Designing a nanobody against a Tc1-like transposase DDE domain

The site on this Tc1-like transposase DDE domain-containing protein from Cystobacterineae posed a mixed chemical problem. Its strands and helices carried hydrophobic side chains among arginines and acids, so a binder had to cover nonpolar surface without leaving buried polar groups unpaired.

Target sequence: MLLVMDSTVLRWFPPLRAVWAPVGEQALVKITGENAKRTLWGAINPRTGRRVVMATRRGRQEDFMAFLRALRAAYPGRPLLLVLDRASCHTAQKSQRLAARLGIHLVLLPKQRSELNCMDHLWRPLKQHVSANRQYPTVEQHVDAAIQWVLGLSPQDALRKAGCLAEGFWLRDLLEKFWRLT

Starting nanobody: QVQLQESGGGLVQAGGSLRLSCAASGRTLSIGGMGWFRQAPGKEREFVAAINWIDDYIKYVDSVKGRFTISRDNSKNTVYLEMNSLKPEDTAVYYCGARSFQRSYTLTEKNVAYWGQGTQVTVSS

A model of the two together, with the target as the first chain:
């Protein structure tokens, strides 16, 4: 089964009255590591449009490895081919060993070719629809809204927004030749 | 399919302590978070505490902060609620709930995929 994954950062922008204070006064809310941001992990099946998403406090190697386990849980008993960008956490020996143990084959995209990552194409419309011009009481509510948006897309809308239906989609020939074997 | 089994409820005097347990069985790899809700007589079920199964992020309702502690034992697929300095207003049926990792980041009543049967906690004055 072919999957394409990426991650993005979702930030918390508290209301101005909560963080603004006159000189000599303390703001009502401080931005901390716990409330400032979350990492949203996502994988799309470019044939079916199915998505798997998971959020974490950070984007470290341990969090990537947790996402590999989440993919295995979402697709039990199936060999997985996972297309992703180059990153140190993706190439690390611990990550490679875990992927092998889980039956997940990692395929690293060429450097500086992020346009090939169809999962990455969902982040701009996600941020436009969920994040832009919106205030959330917490970063967790922002992340929950983002998760619901990604999962709420129809398969066709997800594929279209990800660019998987485009004539020049680079995985098209692979998807057309092997869809009958699965 | 995930089954949740609560234990540890009972009757205690005000100021006392109880420890609730919730053991998960079945397809537990799908669990993204677990936590506790409670329902007092004549009231709606309310959130108490949750732990994110992926990154160990913990959240409490304000009324229990400093008195209740949520924790987990990954080797046993079990979540605990240590309840200290119990008050009569803590009297309720306590429910364990679990959510899928891919449906949400927070635990809310709407996104609970699996519920336990509930365990009674009664705090006498």
């Amino acid at each position: 089964m072919l999957l394409v994954m990426d991650s993005t950062v979702l930030r918390w922008f508290p209301p101005l009255r909560a963080v603004w204070a006159p000189v000599g006064e303390q703001a009502l809310v401080k931005i901390t590591g716990e409330n400032a941001k979350r990492t949203l992990w996502g994988a799309i099946n470019p044939r079916t449009g199915r998505r798997v998403v998971m959020a974490t406090r950070r984007g470290r190697q341990e969090d990537f490895m947790a996402f590999l386990r989440a993919l295995r849980a979402a697709y039990p008993g199936r060999p997985l081919l996972l297309v992703l960008d180059r990153a140190s956490c993706h190439t690390a020996q611990k990550s490679q060993r875990l992927a092998a143990r889980l039956g997940i084959h990692l395929v690293l995209l060429p450097k500086q070719r992020s346009e090939l990552n169809c999962m990455d194409h969902l982040w701009r419309p996600l941020k436009q629809h969920v994040s832009a011009n919106r205030q959330y009481p917490t970063v967790e509510q922002h992340v929950d809204a983002a998760i619901q948006w990604v999962l709420g897309l129809s398969p066709q809308d997800a594929l279209r927004k990800a660019g998987c239906l485009a004539e020049g989609f680079w995985l098209r020939d692979l998807l057309e030749k092997f869809w009958r074997l699965t | 399919q995930v089954q949740l089994q609560e234990s540890g409820g009972g009757l205690v005097q005000a100021g006392g302590s109880l420890r609730l347990s919730c053991a998960a069985s079945g397809r537990t790899l799908s669990i993204g978070g677990m936590g506790w809700f409670r329902q007092a007589p004549g009231k709606e079920r309310e959130f108490v505490a949750a732990i994110n199964w992926i990154d160990d992020y913990i959240k409490y309702v304000d009324s229990v902060k400093g008195r209740f502690t949520i924790s987990r034992d990954n080797s046993k697929n079990t979540v605990y609620l240590e309840m200290n300095s119990l008050k009569p207003e803590d009297t309720a049926v306590y429910y364990c709930g679990a959510r899928s990792f891919q449906r949400s980041y927070t635990l809310t009543e709407k996104n609970v995929a699996y519920w336990g049967q509930g365990t009674q906690v009664t705090v006498s004055s």

Residues are numbered sequentially along each chain, not by an antibody scheme. All structures and changes in binding described here were computed, not measured.

Trial 1. The binder's CDR3 received Q to Y at position 102 and R to K at position 103. The glutamine had grazed target R50 to V53, I147 and L151, while the arginine's backbone hydrogen-bonded to target Q148. According to the structural model, the pair decreased binding, so the starting design remained the reference, the best design so far. K103 kept the backbone bond, but Y102 only brushed target V52, V53 and L151, suggesting that the ring added bulk without useful packing.

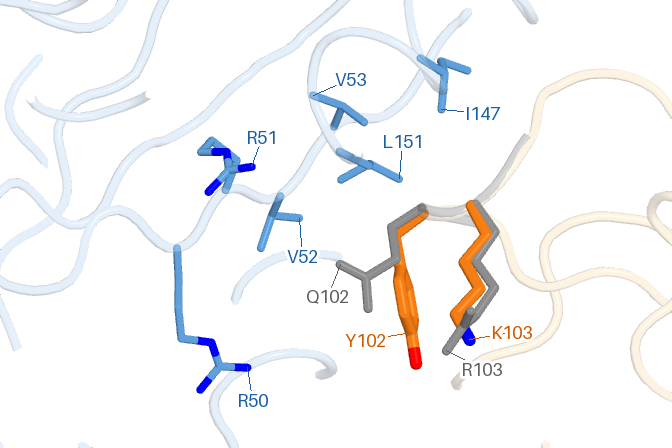
Q to Y at 102 and R to K at 103 (old side chains gray, new orange), with target R50 to V53, I147 and L151 (blue). Here and below, any dashes link polar atoms that lie close in one sampled model; the text counts only contacts that most of the models share.

Trial 2. The replacements were I to L at position 54, in CDR2, and Y to E at position 105, in CDR3. The isoleucine had rested on target M54. The tyrosine had lain against target R38, A55, E140 and V143, hydrogen-bonding to R38 and, through its backbone, to target D144. The variant was predicted to bind far worse and could not be placed reliably. Trading a ring for a carboxylate near two target acids seemed the likelier cause, though the leucine may have contributed.

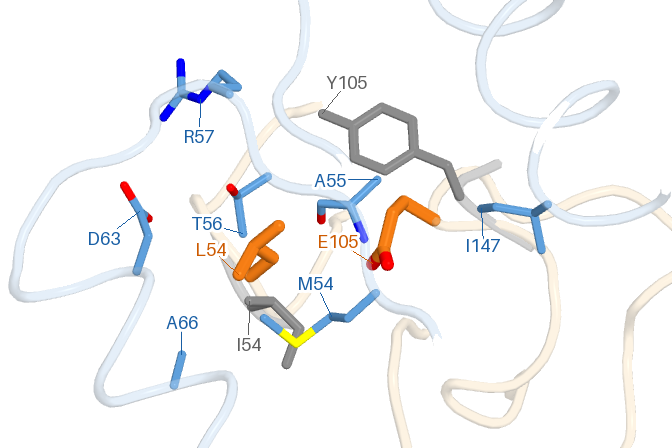
Y to E at 105 and I to L at 54, overlaid on the reference pose, with target M54 to R57 and I147.

Trial 3. D to L at position 55 accompanied Y to I at position 105. The aspartate had packed against target R57, with hydrogen bonds involving each residue's backbone, and the tyrosine had bonded to target R38. Versus the reference, this was computed to be much the weaker binder. No dependable pose emerged, plausibly because neither aliphatic side chain could supply the former hydrogen bonds.

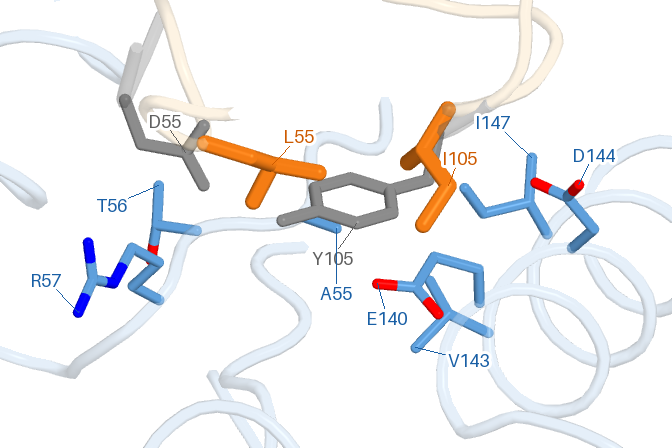
Y to I at 105 and D to L at 55, with target A55 to R57, E140, V143 and D144.

Trial 4. Next came Q to N at position 102 and T to S at position 106. The glutamine had made only glancing contacts, whereas the threonine had packed against target E140 and D144, bonding to D144 through both backbone and side chain. The pair was predicted to give a better binder, which became the reference. N102 settled against target V52 and L151 and hydrogen-bonded to the backbone of target V53. S106 lost the packing but kept the bonds, and binder F101 gained contact with target M54. The shorter amide probably fitted the strand better, although neither replacement was tried alone.

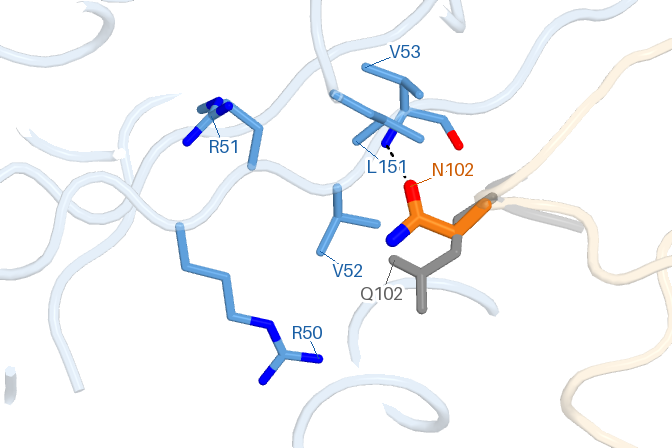
Q to N at 102, with target R50 to V53 and L151.

Trial 5. CDR2 received I to R at position 54 and Y to N at position 57. The isoleucine had touched target M54, and the tyrosine had lain against target E34, R57 and E140, hydrogen-bonding to E140. Judged against the reference, predicted binding was greatly diminished. The nanobody adopted a different pose in which neither new residue held a contact, suggesting that one or both original side chains had helped orient it.

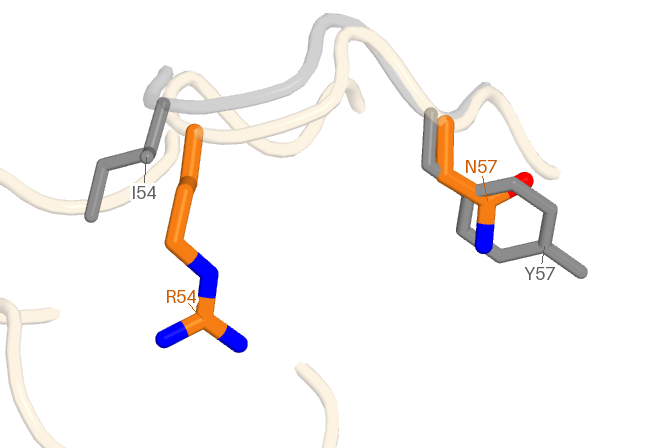
Y to N at 57 and I to R at 54, with the old binder overlaid on the variant's pose.

Trial 6. L to N at position 29, in CDR1, came with F to T at position 101. The leucine had skimmed target A73, and the phenylalanine had covered target M54 and A70. The variant was expected to bind far less tightly than the reference. It had no convincing pose, perhaps because threonine was too small to cover that hydrophobic patch.

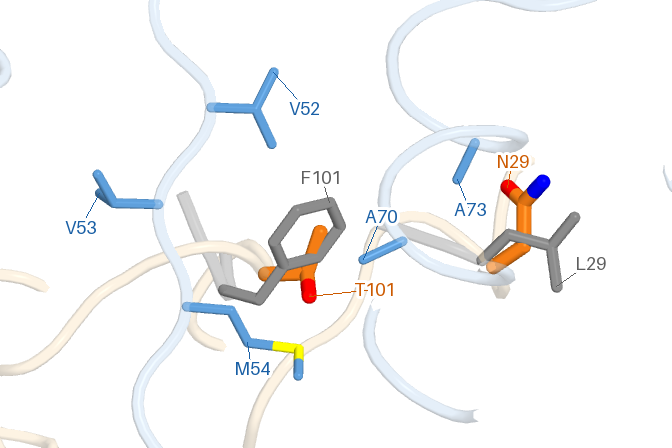
F to T at 101 and L to N at 29, overlaid on the reference pose, with target V52 to M54, A70 and A73.

Trial 7. The replacements were D to Q at position 55 and S to D at position 104. The old aspartate had bonded to target R57, while the serine had lightly touched target D144 and I147. In the model, binding decreased sharply, and the pose was uncertain. Glutamine may have been too long for the bonding geometry, or the new acid may have been repelled by target D144.

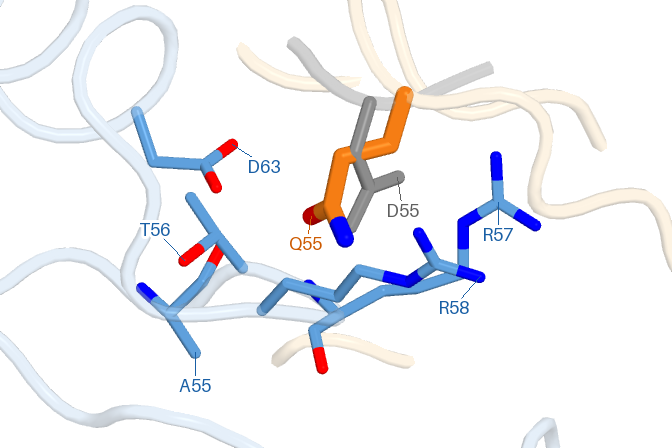
D to Q at 55, overlaid on the reference pose, with target A55 to R58 and D63.

Trial 8. F to M at position 101 was paired with Y to F at position 105. The old phenylalanine had covered target M54 and A70, and the tyrosine's hydroxyl had bonded to target R38. The nanobody was predicted to bind about as well as before, and the reference was kept. M101 touched only target A70. F105 lost the hydroxyl's bond but preserved the ring's packing and added target T56. Binder D55 exchanged its hydrogen bonds to target R57 for a salt bridge, binder Y57 lost its bond to target E140, and binder I54 reached target T56. The ring at 105 apparently mattered more than the hydroxyl, although gains may have masked losses.

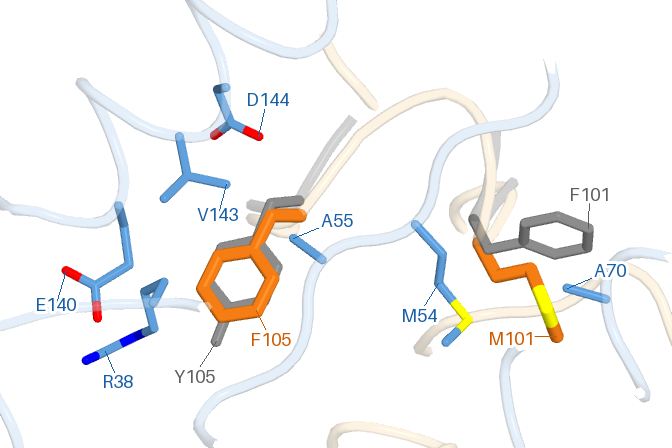
Y to F at 105 and F to M at 101, with target R38, M54, A55, A70, E140 and V143.

Trial 9. D to F at position 56 accompanied S to G at position 106. The aspartate had no lasting target contact, whereas the serine had bonded to target D144. Versus the reference, the variant was modelled as the weaker binder. Neither new residue engaged the target steadily, though binder Y105 gained contact with target T56. Losing the bonds to D144 was the simplest explanation.

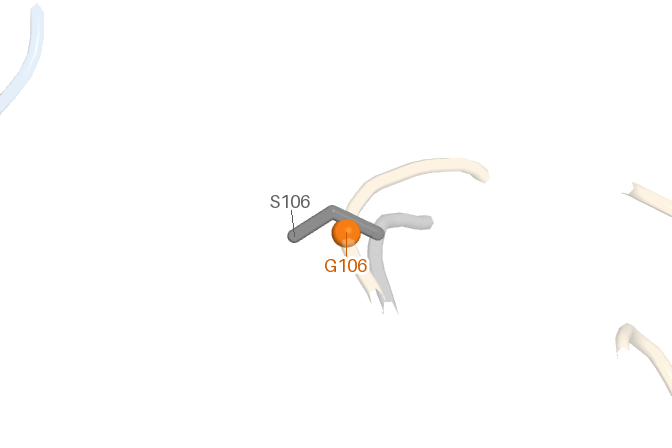
S to G at 106, with the old binder overlaid on the variant's pose.

Trial 10. The binder received D to E at position 55 and F to A at position 101. The aspartate had bonded to target R57, and the ring had rested on target M54 and A70. The pair was predicted to leave a far poorer binder, with no trustworthy placement. Alanine presumably left the hydrophobic patch bare, and glutamate, despite keeping the charge, may have overreached the target backbone.

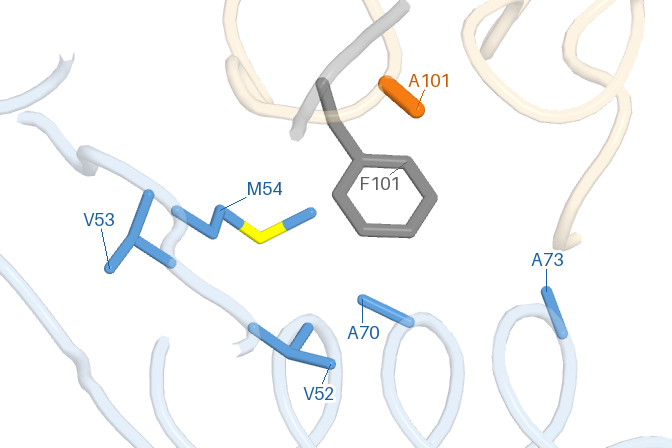
F to A at 101, with target V52 to M54, A70 and A73.

Trial 11. L to D at position 29 came with R to S at position 103. In the reference, the leucine had only grazed target A73, and the arginine target I147 and L151. Together the replacements conferred improved predicted binding and were carried forward. D29 packed against target A73, while S103 remained peripheral. Binder D55 gained contact with target T56, binder F101 exchanged target M54 for A74, and binder N102 added a bond to the backbone of target R51. The benefit may have come from these small adjustments in neighboring contacts.

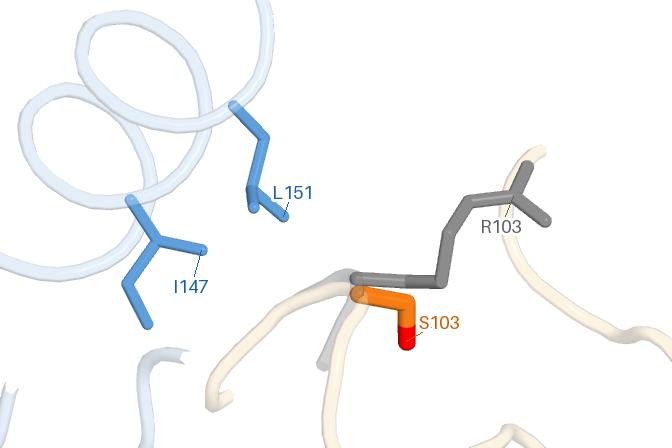
R to S at 103, with target I147 and L151.

Trial 12. Next were S to T at position 103 and Y to M at position 105. The serine had brushed target I147 and L151, and the tyrosine had sat among target R38, A55, E140 and V143. This variant was expected to bind much less tightly than the reference. M105 still packed broadly but lost the bond to R38 and the contact with E140. Binder S104 gained a bond to target D144, while binder D55 and Y57 both lost hydrogen bonding. A flexible chain seemed a poor substitute for the ring, though the threonine's share was unknown.

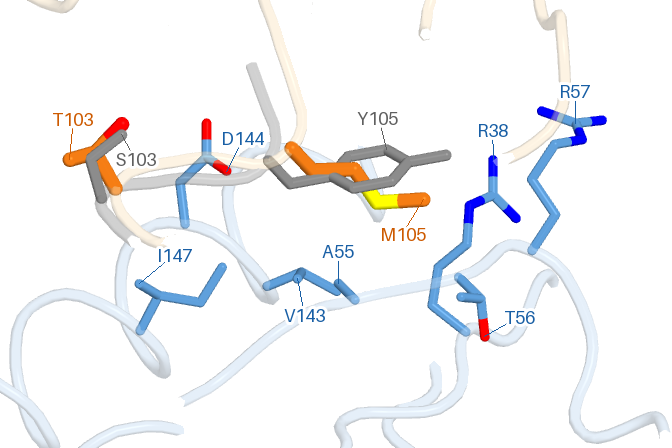
Y to M at 105 and S to T at 103, with target R38, A55 to R57, V143, D144 and I147.

Trial 13. I to V at position 54 accompanied Y to S at position 105. The isoleucine had touched target M54, and the tyrosine had spanned target R38, A55, E140 and V143. According to the model, binding fell steeply. V54 kept its contact, but S105 scarcely reached the target, and binder D55 lost its bonds to target R57. Removing the ring probably loosened CDR2 as well.

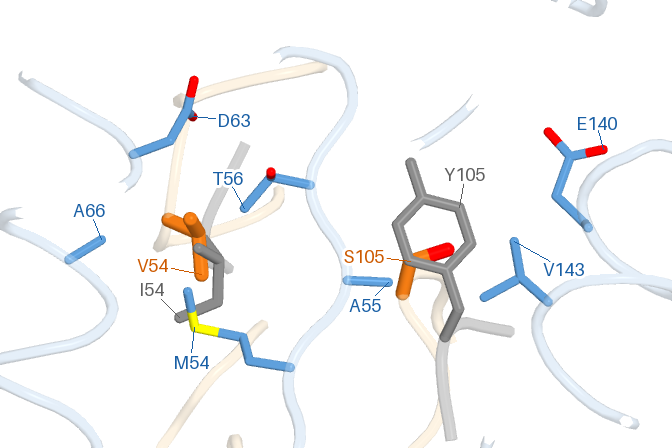
Y to S at 105 and I to V at 54, with target M54 to T56, E140 and V143.

Trial 14. The replacements were S to T at position 30 and R to H at position 99, where neither old residue had consistently touched the target. They were predicted to make the nanobody bind better, and it became the reference. Neither new residue made steady contact either. Binder F101 returned from target A74 to M54, and binder N102 lost its bond to target R51. The contacts did not explain the gain.

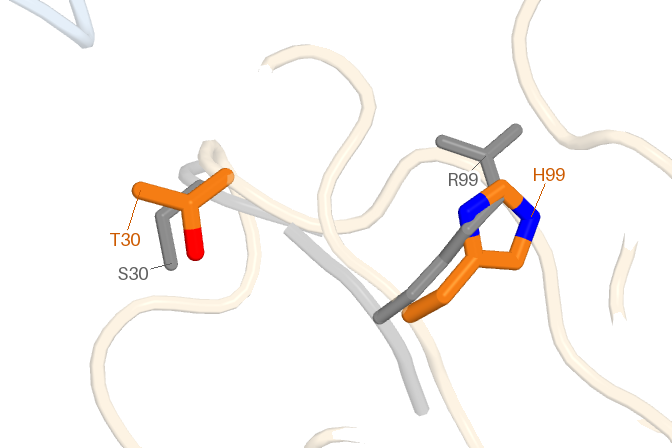
S to T at 30 and R to H at 99 in the binder.

Trial 15. Y to N at position 57 came with S to V at position 106. The tyrosine had packed against target R57 and bonded to target E140, and the serine had bonded to target D144. Versus the reference, this was predicted to be a far weaker binder. The pose shifted and both positions lost steady contact, probably because asparagine lacked the ring's reach and valine lacked a hydroxyl.

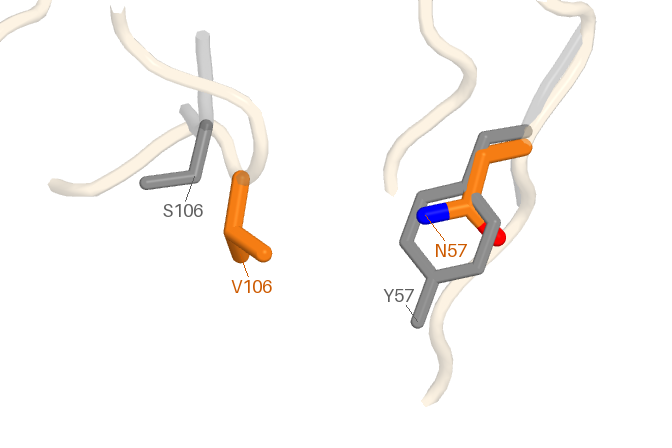
Y to N at 57 and S to V at 106, with the old binder overlaid on the variant's pose.

The best design came from trial 14 and carried D29, T30, H99, N102, S103 and S106. It was predicted to bind far better than the start, with a confidently modelled interface.

Final nanobody: QVQLQESGGGLVQAGGSLRLSCAASGRTDTIGGMGWFRQAPGKEREFVAAINWIDDYIKYVDSVKGRFTISRDNSKNTVYLEMNSLKPEDTAVYYCGAHSFNSSYSLTEKNVAYWGQGTQVTVSS

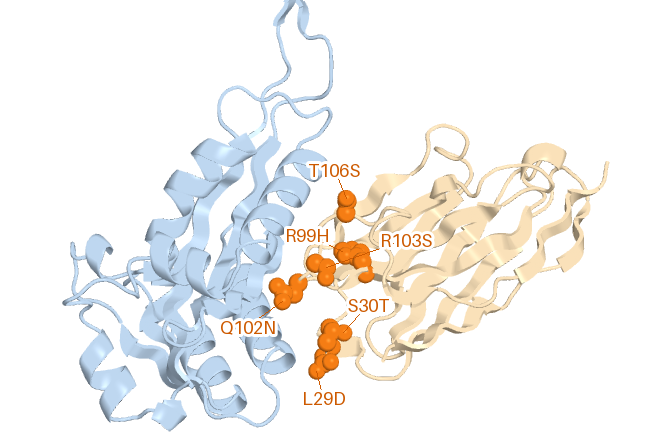
The final complex, with the target pale blue, the binder pale orange and side chains that differ from the start as orange spheres.

The predictions favored an aromatic ring at binder position 105, against target R38, A55, E140 and V143, and a large hydrophobic side chain at 101, over target M54, A70 and A73. Around these, they favored short polar residues: aspartate at 55 and asparagine at 102 for the backbone of target R57 and V53, and a small hydroxyl side chain at 106 for target D144. Binder I54 on target M54 and binder Y57 on target R57 and E140 completed the core. The variants to avoid had nonaromatic residues at 105, small ones at 101, longer ones at 55, asparagine at 57 or no hydroxyl at 106. Because replacements always came in pairs, each of these preferences remained an inference.